# Fitting a nanobody to a PadR domain

A protein surface that mixes charged groups, exposed backbone and greasy side chains is awkward to bind. Every polar group that gives up water needs a replacement partner, while the nonpolar patches next to it need close cover. This site, built mainly from beta strands with a helix and loops alongside, poses that problem. It belongs to a PadR N-terminal domain-containing transcription regulator from an unclassified Candidatus Heimdallarchaeota archaeon.

Target sequence: MSIDSLLPKWTTEFKKGYSKPLILFALAKVEKSYAYLLTKKILELTKGEISIAGSNIYPMLAKLEEDNLIASQLDESDRKFYLLTQKGKEFLGKLEIEIQKFNSSMHEIINPNQSHGDM

Starting nanobody: QVQLQESGGGLVQAGGSLRLSCTVSGRTFSLTTIGWFRQAAGKGREFVAAMNTVIDKTYHTDSVKGRFTISKDSAKNTMYLQMNSLKPEDTAVYYCAHTRRAKGLDSPERYDNWGQGTQVTVSS

Predicted structure:
């Protein structure tokens, strides 16, 4: 298998861990949304890097709802929309810190010469 | 299916207080709006108060504002209606109801599930 065929497989695998966090980030930006529009917003926010198929978002939304991080309600036309709960907003704030810590660690691994100027 | 159970009704003298409880099935409580309605003899169901439990926003009809307070205990999946300064015209069967709708909360037809009701009688 070539490098060009291996790279997409590996990058797809590590991006999967961001799907549920990205749902939360998207809801923080738009305040409330239908499931279809969330998939479009995530694709937009990630500049095409992460695409969640419509059939895959519903299990993720169900799990996030089960954990009380999001809720669903019906609009005037009885269409289901999603929003962050208060717990979800607090959780997202803490999750941002953890993601930033991880990104900093990965940055140092990838760029080890960056740390030689410390003292 | 959401199930609701009211309690706390009874006979009270004018100027007295009662606290009604509405216990809602399972995890639905934190994902919904709970409303209180009342029905006096020979009349339709009248909106009293509601809470959208997702955003913790409360609503009251004008005739009970300042006298009735809606609150929640999420650990017990229970909504409370504290009724103070009760008047004979508050005499009715009180119902709690559930909806996932975010709008039209004062309209009984917007609610999906109802409790069996609890009688409140205020004597003069």
């Amino acid at each position: 298998m070539s490098i060009d065929s291996l790279l997409p497989k590996w990058t797809t695998e590590f991006k999967k861990g961001y799907s549920k966090p990205l749902i939360l980030f998207a809801l923080a930006k738009v305040e409330k949304s239908y499931a279809y529009l969330l998939t479009k917003k995530i694709l937009e926010l990630t500049k095409g890097e992460i695409s969640i198929a419509g059939s895959n978002i519903y299990p993720m939304l169900a799990k996030l709802e089960e954990d009380n991080l999001i809720a669903s309600q019906l609009d005037e036309s009885d269409r289901k929309f999603y929003l962050l709960t208060q717990k979800g907003k607090e959780f997202l704030g803490k999750l941002e810190i953890e993601i930033q810590k991880f990104n900093s660690s990965m940055h140092e691994i990838i760029n080890p010469n960056q740390s030689h100027g410390d003292m | 299916q959401v199930q609701l159970q009211e309690s706390g009704g009874g006979l009270v003298q004018a100027g007295g207080s009662l606290r009604l409880s509405c216990t809602v099935s399972g995890r639905t409580f934190s994902l919904t709006t709970i409303g209180w309605f009342r029905q006096a003899a020979g009349k339709g169901r009248e909106f009293v108060a509601a809470m959208n439990t997702v955003i913790d926003k409360t609503y009251h009809t004008d005739s009970v504002k300042g006298r009735f307070t809606i609150s929640k205990d999420s650990a017990k999946n229970t909504m409370y209606l504290q009724m103070n300064s009760l008047k004979p015209e508050d005499t009715a069967v009180y119902y709690c109801a559930h909806t996932r709708r975010a709008k039209g909360l004062d309209s009984p037809e917007r609610y999906d599930n109802w409790g069996q009701g609890t009688q409140v009688t205020v004597s003069s």

Every structure and binding effect described here is calculated, not measured. Numbering runs sequentially along each chain and follows no antibody scheme.

At the start, the binder's CDR3 loop pairs backbone to backbone with target Leu74, through Arg100 and Ala102. Binder Leu31 in CDR1 and Val54 in CDR2 rest on target Ala71. Each variant is built on, and compared with, the best design so far, called the incumbent.

## Variant 1: tyrosine at 52, lysine at 100

With tyrosine in place of Asn52 and lysine in place of Arg100, predicted binding is reduced. Binder Asn52 hydrogen-bonds to target Gln73, while Arg100 forms a salt bridge with target Glu65 and a hydrogen bond to Ser72. Tyrosine is much bulkier than asparagine, and lysine keeps arginine's charge without its broad hydrogen-bonding head. The variant has no reliable placement, and either change could be responsible.

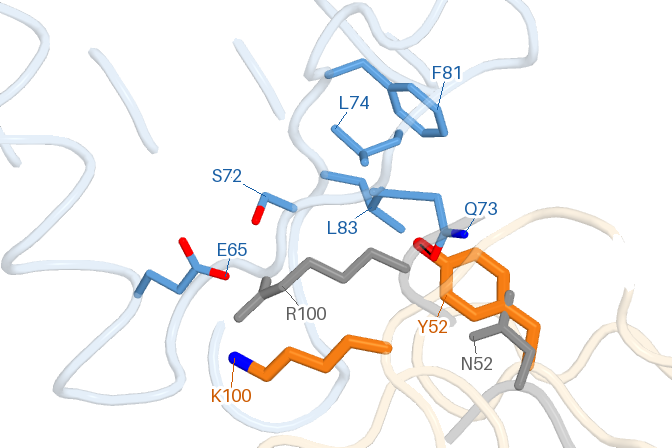
Tyrosine in place of Asn52 and lysine in place of Arg100 near target Glu65, Ser72 and Gln73, with old side chains gray, new ones orange and target residues blue. In every panel, a dashed line is a polar contact in that particular model; only those that persist from model to model count as bonds in the text.

## Variant 2: threonine at 100

Threonine in place of Arg100 is computed to be unfavorable. Threonine is short and neutral, so it cannot reproduce the salt bridge to target Glu65. No dependable pose emerges, which suggests that the starting design, at least, leans on this arginine's contacts.

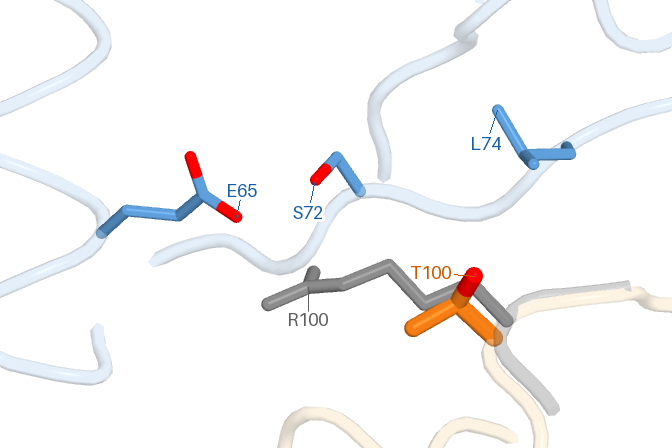
Threonine in place of Arg100, with target Glu65, Ser72 and Leu74.

## Variant 3: glutamate at 102

With glutamate in place of Ala102, the modelled interaction gets stronger. Like alanine, glutamate bonds through its backbone to target Leu74 and lies against Phe81. Its carboxylate also reaches target Lys32, and this added salt bridge probably explains the gain. The variant becomes the incumbent.

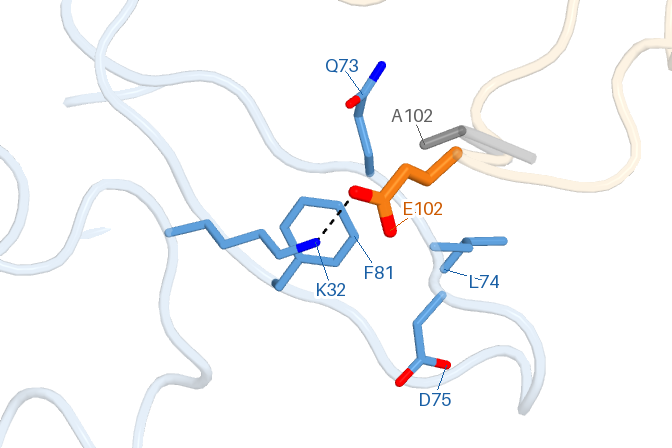
Glutamate in place of Ala102, with target Lys32, Leu74 and Phe81.

## Variant 4: lysine at 102

Lysine in place of Glu102 is strongly disfavored by the calculation. The binder can no longer be positioned with confidence. Reversing the charge presumably turns attraction to target Lys32 into repulsion, consistent with the order at this position: acidic best, neutral alanine next, basic last. Glu102 stays.

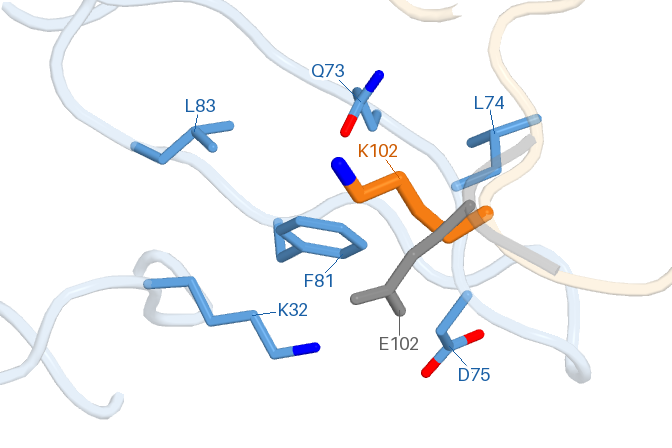
Lysine in place of Glu102, overlaid on the earlier design's pose, with target Lys32, Leu74 and Phe81.

## Variant 5: aspartate at 52, threonine at 55, proline at 102, arginine at 107

This variant has aspartate in place of Asn52, threonine in place of Ile55, proline in place of Glu102 and arginine in place of Ser107, and its predicted binding is reduced. Its pose is uncertain. Proline has neither a charge for target Lys32 nor a backbone NH to offer the strand, and aspartate loses the donor group that Asn52 can present to target Gln73. Binder Ile55 only grazes target Leu83, and Ser107 has no lasting contact, so suspicion falls on positions 52 and 102, without proof.

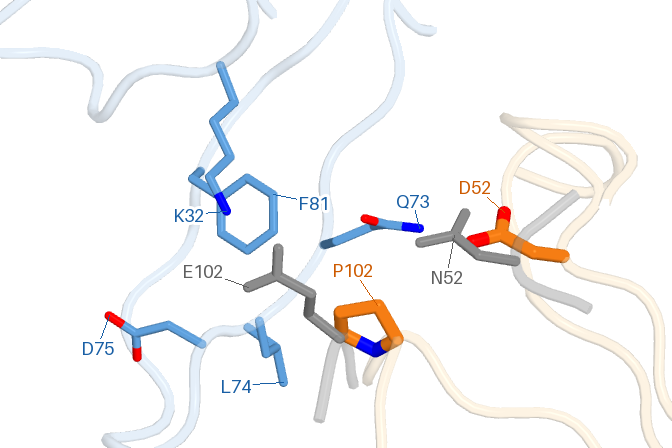
Proline in place of Glu102 and aspartate in place of Asn52, with target Lys32, Gln73 and Leu74.

## Variant 6: glutamine at 30, phenylalanine at 31, asparagine at 54, aspartate at 55

Glutamine in place of Ser30, phenylalanine in place of Leu31, asparagine in place of Val54 and aspartate in place of Ile55 make the modelled interaction much weaker. No convincing complex forms. In the incumbent, Leu31 and Val54 cover target Ala71, Val54 also meets Leu83, and Ser30 brushes target Asn68 and Thr85. Polar groups at 54 and 55 may suit this greasy patch poorly, and phenylalanine may crowd it, but the effects cannot be separated.

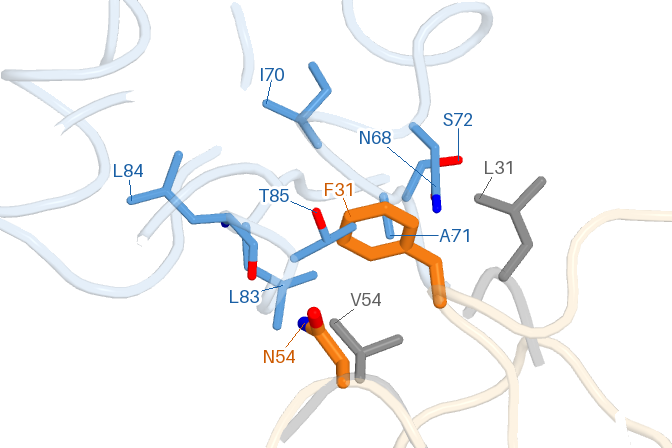
Phenylalanine in place of Leu31 and asparagine in place of Val54, overlaid on the earlier design's pose, with target Ala71 and Leu83.

## Variant 7: asparagine at 32, isoleucine at 54

With asparagine in place of Thr32 and isoleucine in place of Val54, predicted binding is greatly improved. Binder Thr32 makes no consistent contact, whereas Asn32 hydrogen-bonds to target Gln73 and to the backbone of Ser72. An amide both donates and accepts, which suits such neutral polar partners. Ile54 keeps valine's contacts with target Ala71 and Leu83, and its extra carbon may fill the space better. The credit belongs to the pair, and both enter the incumbent.

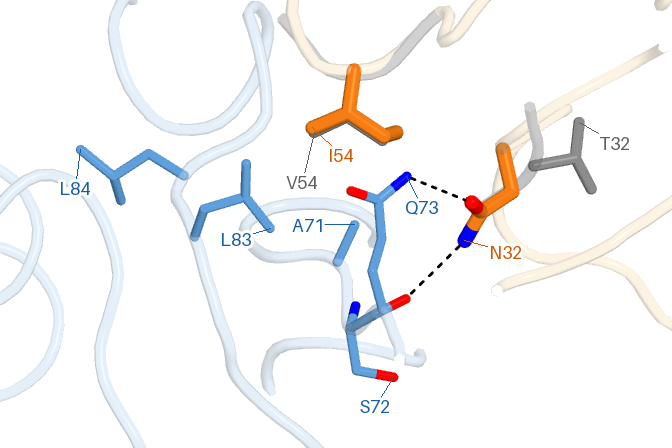
Isoleucine in place of Val54 and asparagine in place of Thr32, with target Ala71, Ser72, Gln73 and Leu83.

## Variant 8: threonine at 52

Threonine in place of Asn52 is computed to be highly unfavorable. The model finds no trustworthy arrangement. Threonine can hydrogen-bond, but it is shorter and branches near the backbone, so it probably cannot meet target Gln73 as asparagine does. Because this change stands alone, it gives direct evidence for keeping Asn52.

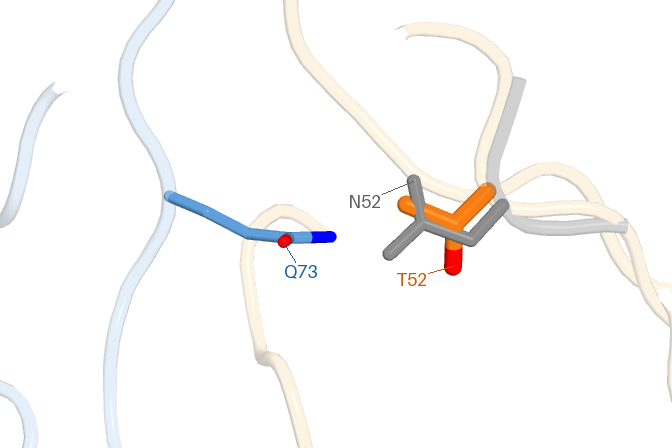
Threonine in place of Asn52, with target Gln73.

## Variant 9: isoleucine at 28, asparagine at 30, valine at 34, threonine at 100

Isoleucine in place of Thr28, asparagine in place of Ser30, valine in place of Ile34 and threonine in place of Arg100 are together favored by the calculation. Binder Asn30 hydrogen-bonds to target Asn68, which serine only skims. Positions 28 and 34 have no stable target contact before or after.

Why is Thr100 tolerated now, unlike in variant 2? In the incumbent, Arg100 no longer bridges to target Glu65 and sits near the like charge of target Lys80, so there may be less to lose. Threonine gives up the hydrogen bond to target Ser72 but keeps the backbone pairing with Leu74. All four changes are carried forward, with none singled out as the cause.

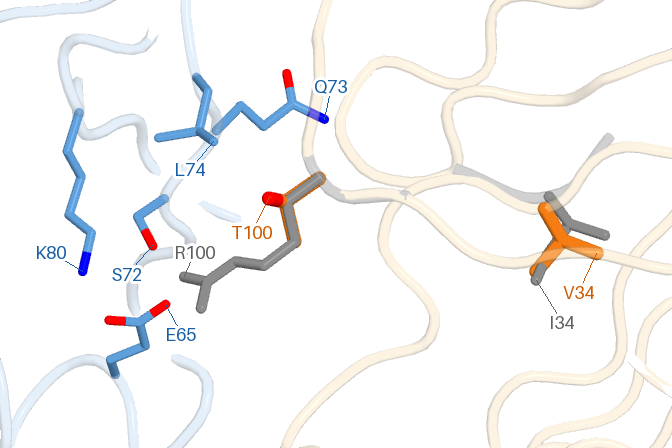
Threonine in place of Arg100 and valine in place of Ile34, with target Glu65, Ser72, Leu74 and Lys80.

## Variant 10: serine at 30, methionine at 54

With serine in place of Asn30 and methionine in place of Ile54, predicted binding is sharply reduced. The binder's position becomes unclear. Serine probably falls short of the bond to target Asn68, and long, flexible methionine may fit Ala71 and Leu83 less snugly than isoleucine. Earlier incumbents manage with Ser30, which casts suspicion on methionine without isolating it.

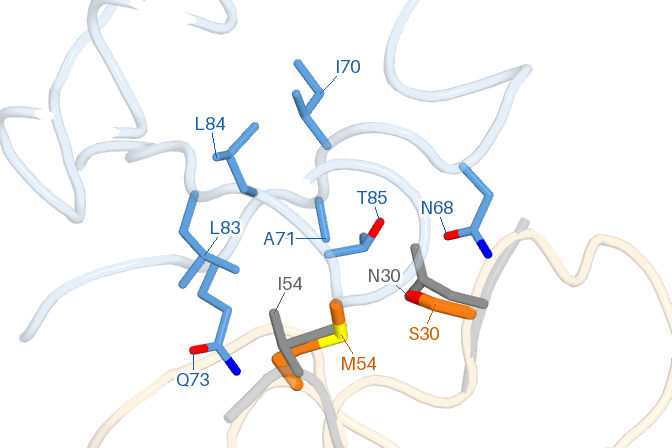
Methionine in place of Ile54 and serine in place of Asn30, with target Asn68, Ala71 and Leu83.

## Variant 11: glutamine at 30, isoleucine at 33, lysine at 52, asparagine at 100

The modelled interaction gets far weaker with glutamine in place of Asn30, isoleucine in place of Thr33, lysine in place of Asn52 and asparagine in place of Thr100. The changes alter the binder's partners for target Asn68 and Leu74, along with both Asn52 and the lightly touching Thr33 at target Gln73. Losing Asn52 could suffice, judging by variant 8, but without a credible pose the contacts cannot settle this.

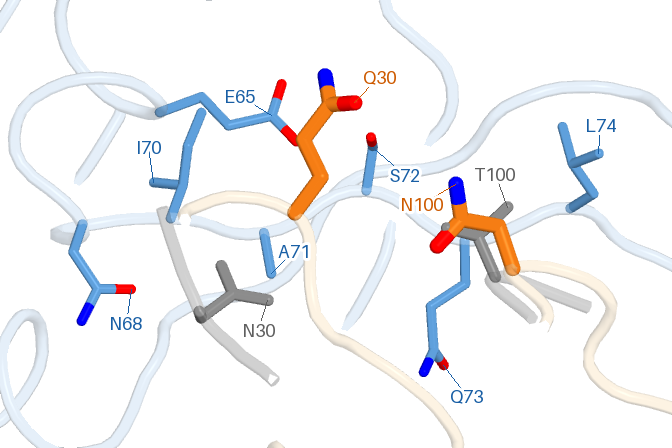
Glutamine in place of Asn30 and asparagine in place of Thr100, overlaid on the earlier design's pose, with target Glu65, Asn68 and Leu74.

## Variant 12: histidine at 29, glutamate at 110

Histidine in place of Phe29, with glutamate in place of Arg110, is heavily disfavored by the calculation. Histidine still lies against target Glu65 and Glu66, as phenylalanine does in the incumbent. Glu110 loses arginine's glancing contact with target Asp75, Glu76 and Asp78, and binder Arg101 stops packing against target Leu74. Repulsion from that acidic cluster may disturb CDR3, although the smaller, more polar ring at 29 could also contribute.

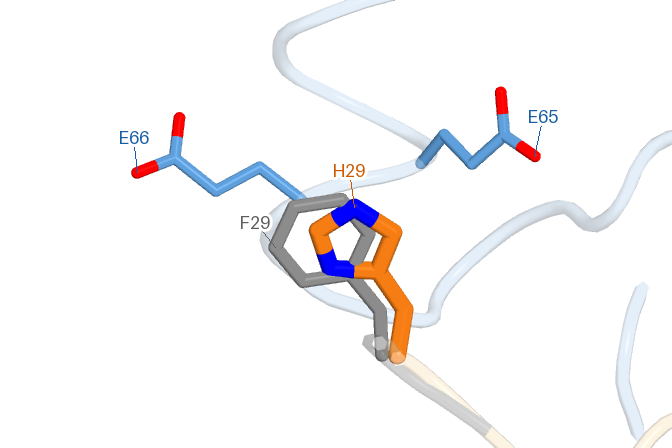
Histidine in place of Phe29, with target Glu65 and Glu66.

## Variant 13: tyrosine at 29, aspartate at 52

With tyrosine in place of Phe29 and aspartate in place of Asn52, predicted binding is greatly reduced. The complex cannot be modelled with any assurance. Tyrosine adds a hydroxyl to the ring that rests on target Glu65 and Glu66, while aspartate swaps the amide facing Gln73 for a charge. Given the sensitivity of position 52, this says little about tyrosine itself.

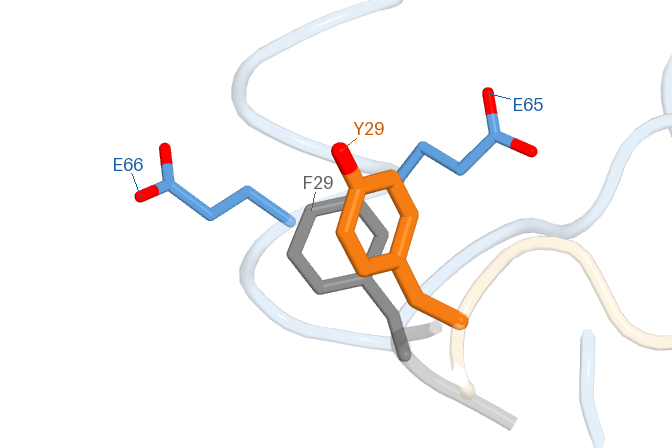
Tyrosine in place of Phe29, overlaid on the earlier design's pose, with target Glu65 and Glu66.

## Variant 14: serine at 33

Serine in place of Thr33 leaves predicted binding essentially unchanged. Serine hydrogen-bonds to target Gln73, which threonine hardly reaches, and binder Ile54 now rests on Gln73 too. Meanwhile binder Lys103 loses its contact with target Glu76. Gains and losses may cancel, so a new hydrogen bond need not mean progress. The incumbent keeps Thr33.

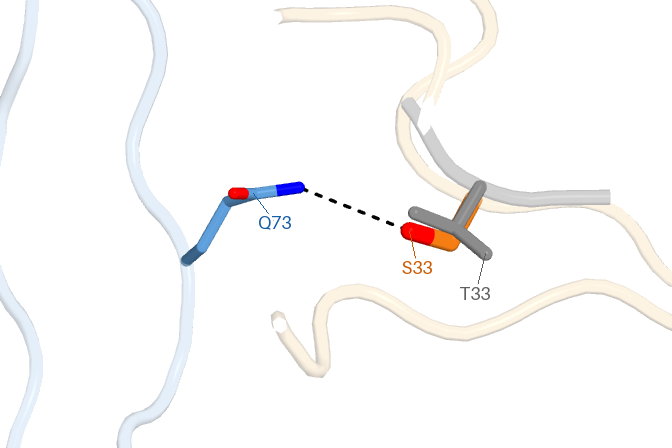
Serine in place of Thr33, with target Gln73.

## Variant 15: proline at 32, methionine at 52, isoleucine at 101, leucine at 102

Proline in place of Asn32, methionine in place of Asn52, isoleucine in place of Arg101 and leucine in place of Glu102 are computed to be very unfavorable. No well-defined pose remains. These nonpolar side chains cannot reproduce the hydrogen bonds to target Ser72 and Gln73, or the salt bridges from binder Arg101 to target Asp78 and from Glu102 to target Lys32. The combined loss is a plausible cause, with each share unknown.

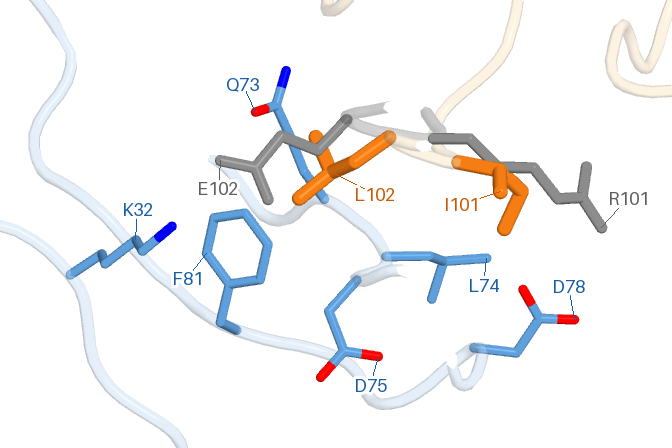
Leucine in place of Glu102 and isoleucine in place of Arg101, overlaid on the earlier design's pose, with target Lys32, Leu74 and Asp78.

## Variant 16: arginine at 100

With arginine in place of Thr100, the modelled interaction stays about the same. Arginine regains the salt bridge to target Glu65, and both residues pair with the Leu74 backbone. The side chain that matters in variant 2 now seems dispensable, perhaps because contacts gained since then hold the binder in position. This also suggests that Thr100 does not drive the gain in variant 9. The incumbent stands.

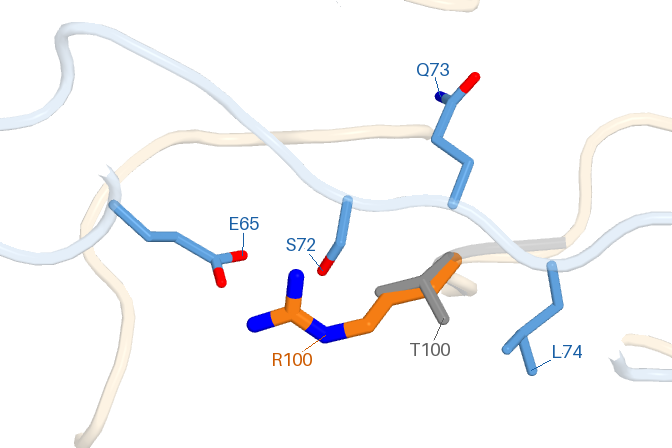
Arginine in place of Thr100, with target Glu65, Ser72 and Leu74.

## The final design

The best design overall is variant 9, which carries Ile28, Asn30, Asn32, Val34, Ile54, Thr100 and Glu102. Its predicted binding is greatly improved over the start, though confidence in the modelled interface is only moderate.

Final nanobody: QVQLQESGGGLVQAGGSLRLSCTVSGRIFNLNTVGWFRQAAGKGREFVAAMNTIIDKTYHTDSVKGRFTISKDSAKNTMYLQMNSLKPEDTAVYYCAHTTREKGLDSPERYDNWGQGTQVTVSS

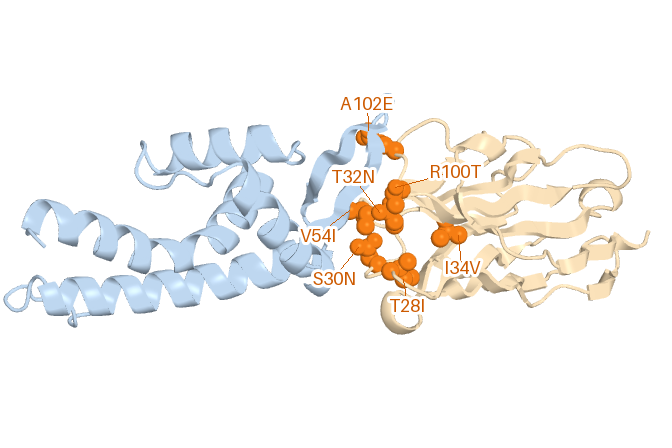
The whole final complex, with the target pale blue, the binder pale orange and side chains that differ from the start as orange spheres.

## What this target wants from a binder

The predictions favor a CDR3 that pairs with the backbone of target Leu74 through positions 100 and 102, with matched charges nearby: glutamate at 102 for target Lys32, and arginine retained at 101 for Asp78. Binder Lys103 rests on target Glu76. Position 100 accepts threonine or arginine in the final design, although the starting design prefers arginine.

In CDR1 and CDR2, they favor asparagines: at binder 52 for target Gln73, at 32 for Gln73 and the Ser72 backbone, and at 30 for Asn68. They also favor a branched hydrophobic residue at 54, such as isoleucine, over target Ala71 and Leu83, and retaining Phe29 against target Glu65 and Glu66. Of these, only Asn52 is tested alone.

The clearest things to avoid are a positive charge at 102 and replacing Asn52. More tentatively, since they appear only in combinations, the calculations discourage proline at 102, a polar or long flexible side chain at 54, an acid at 110, and nonpolar replacements for the binder's polar contacts.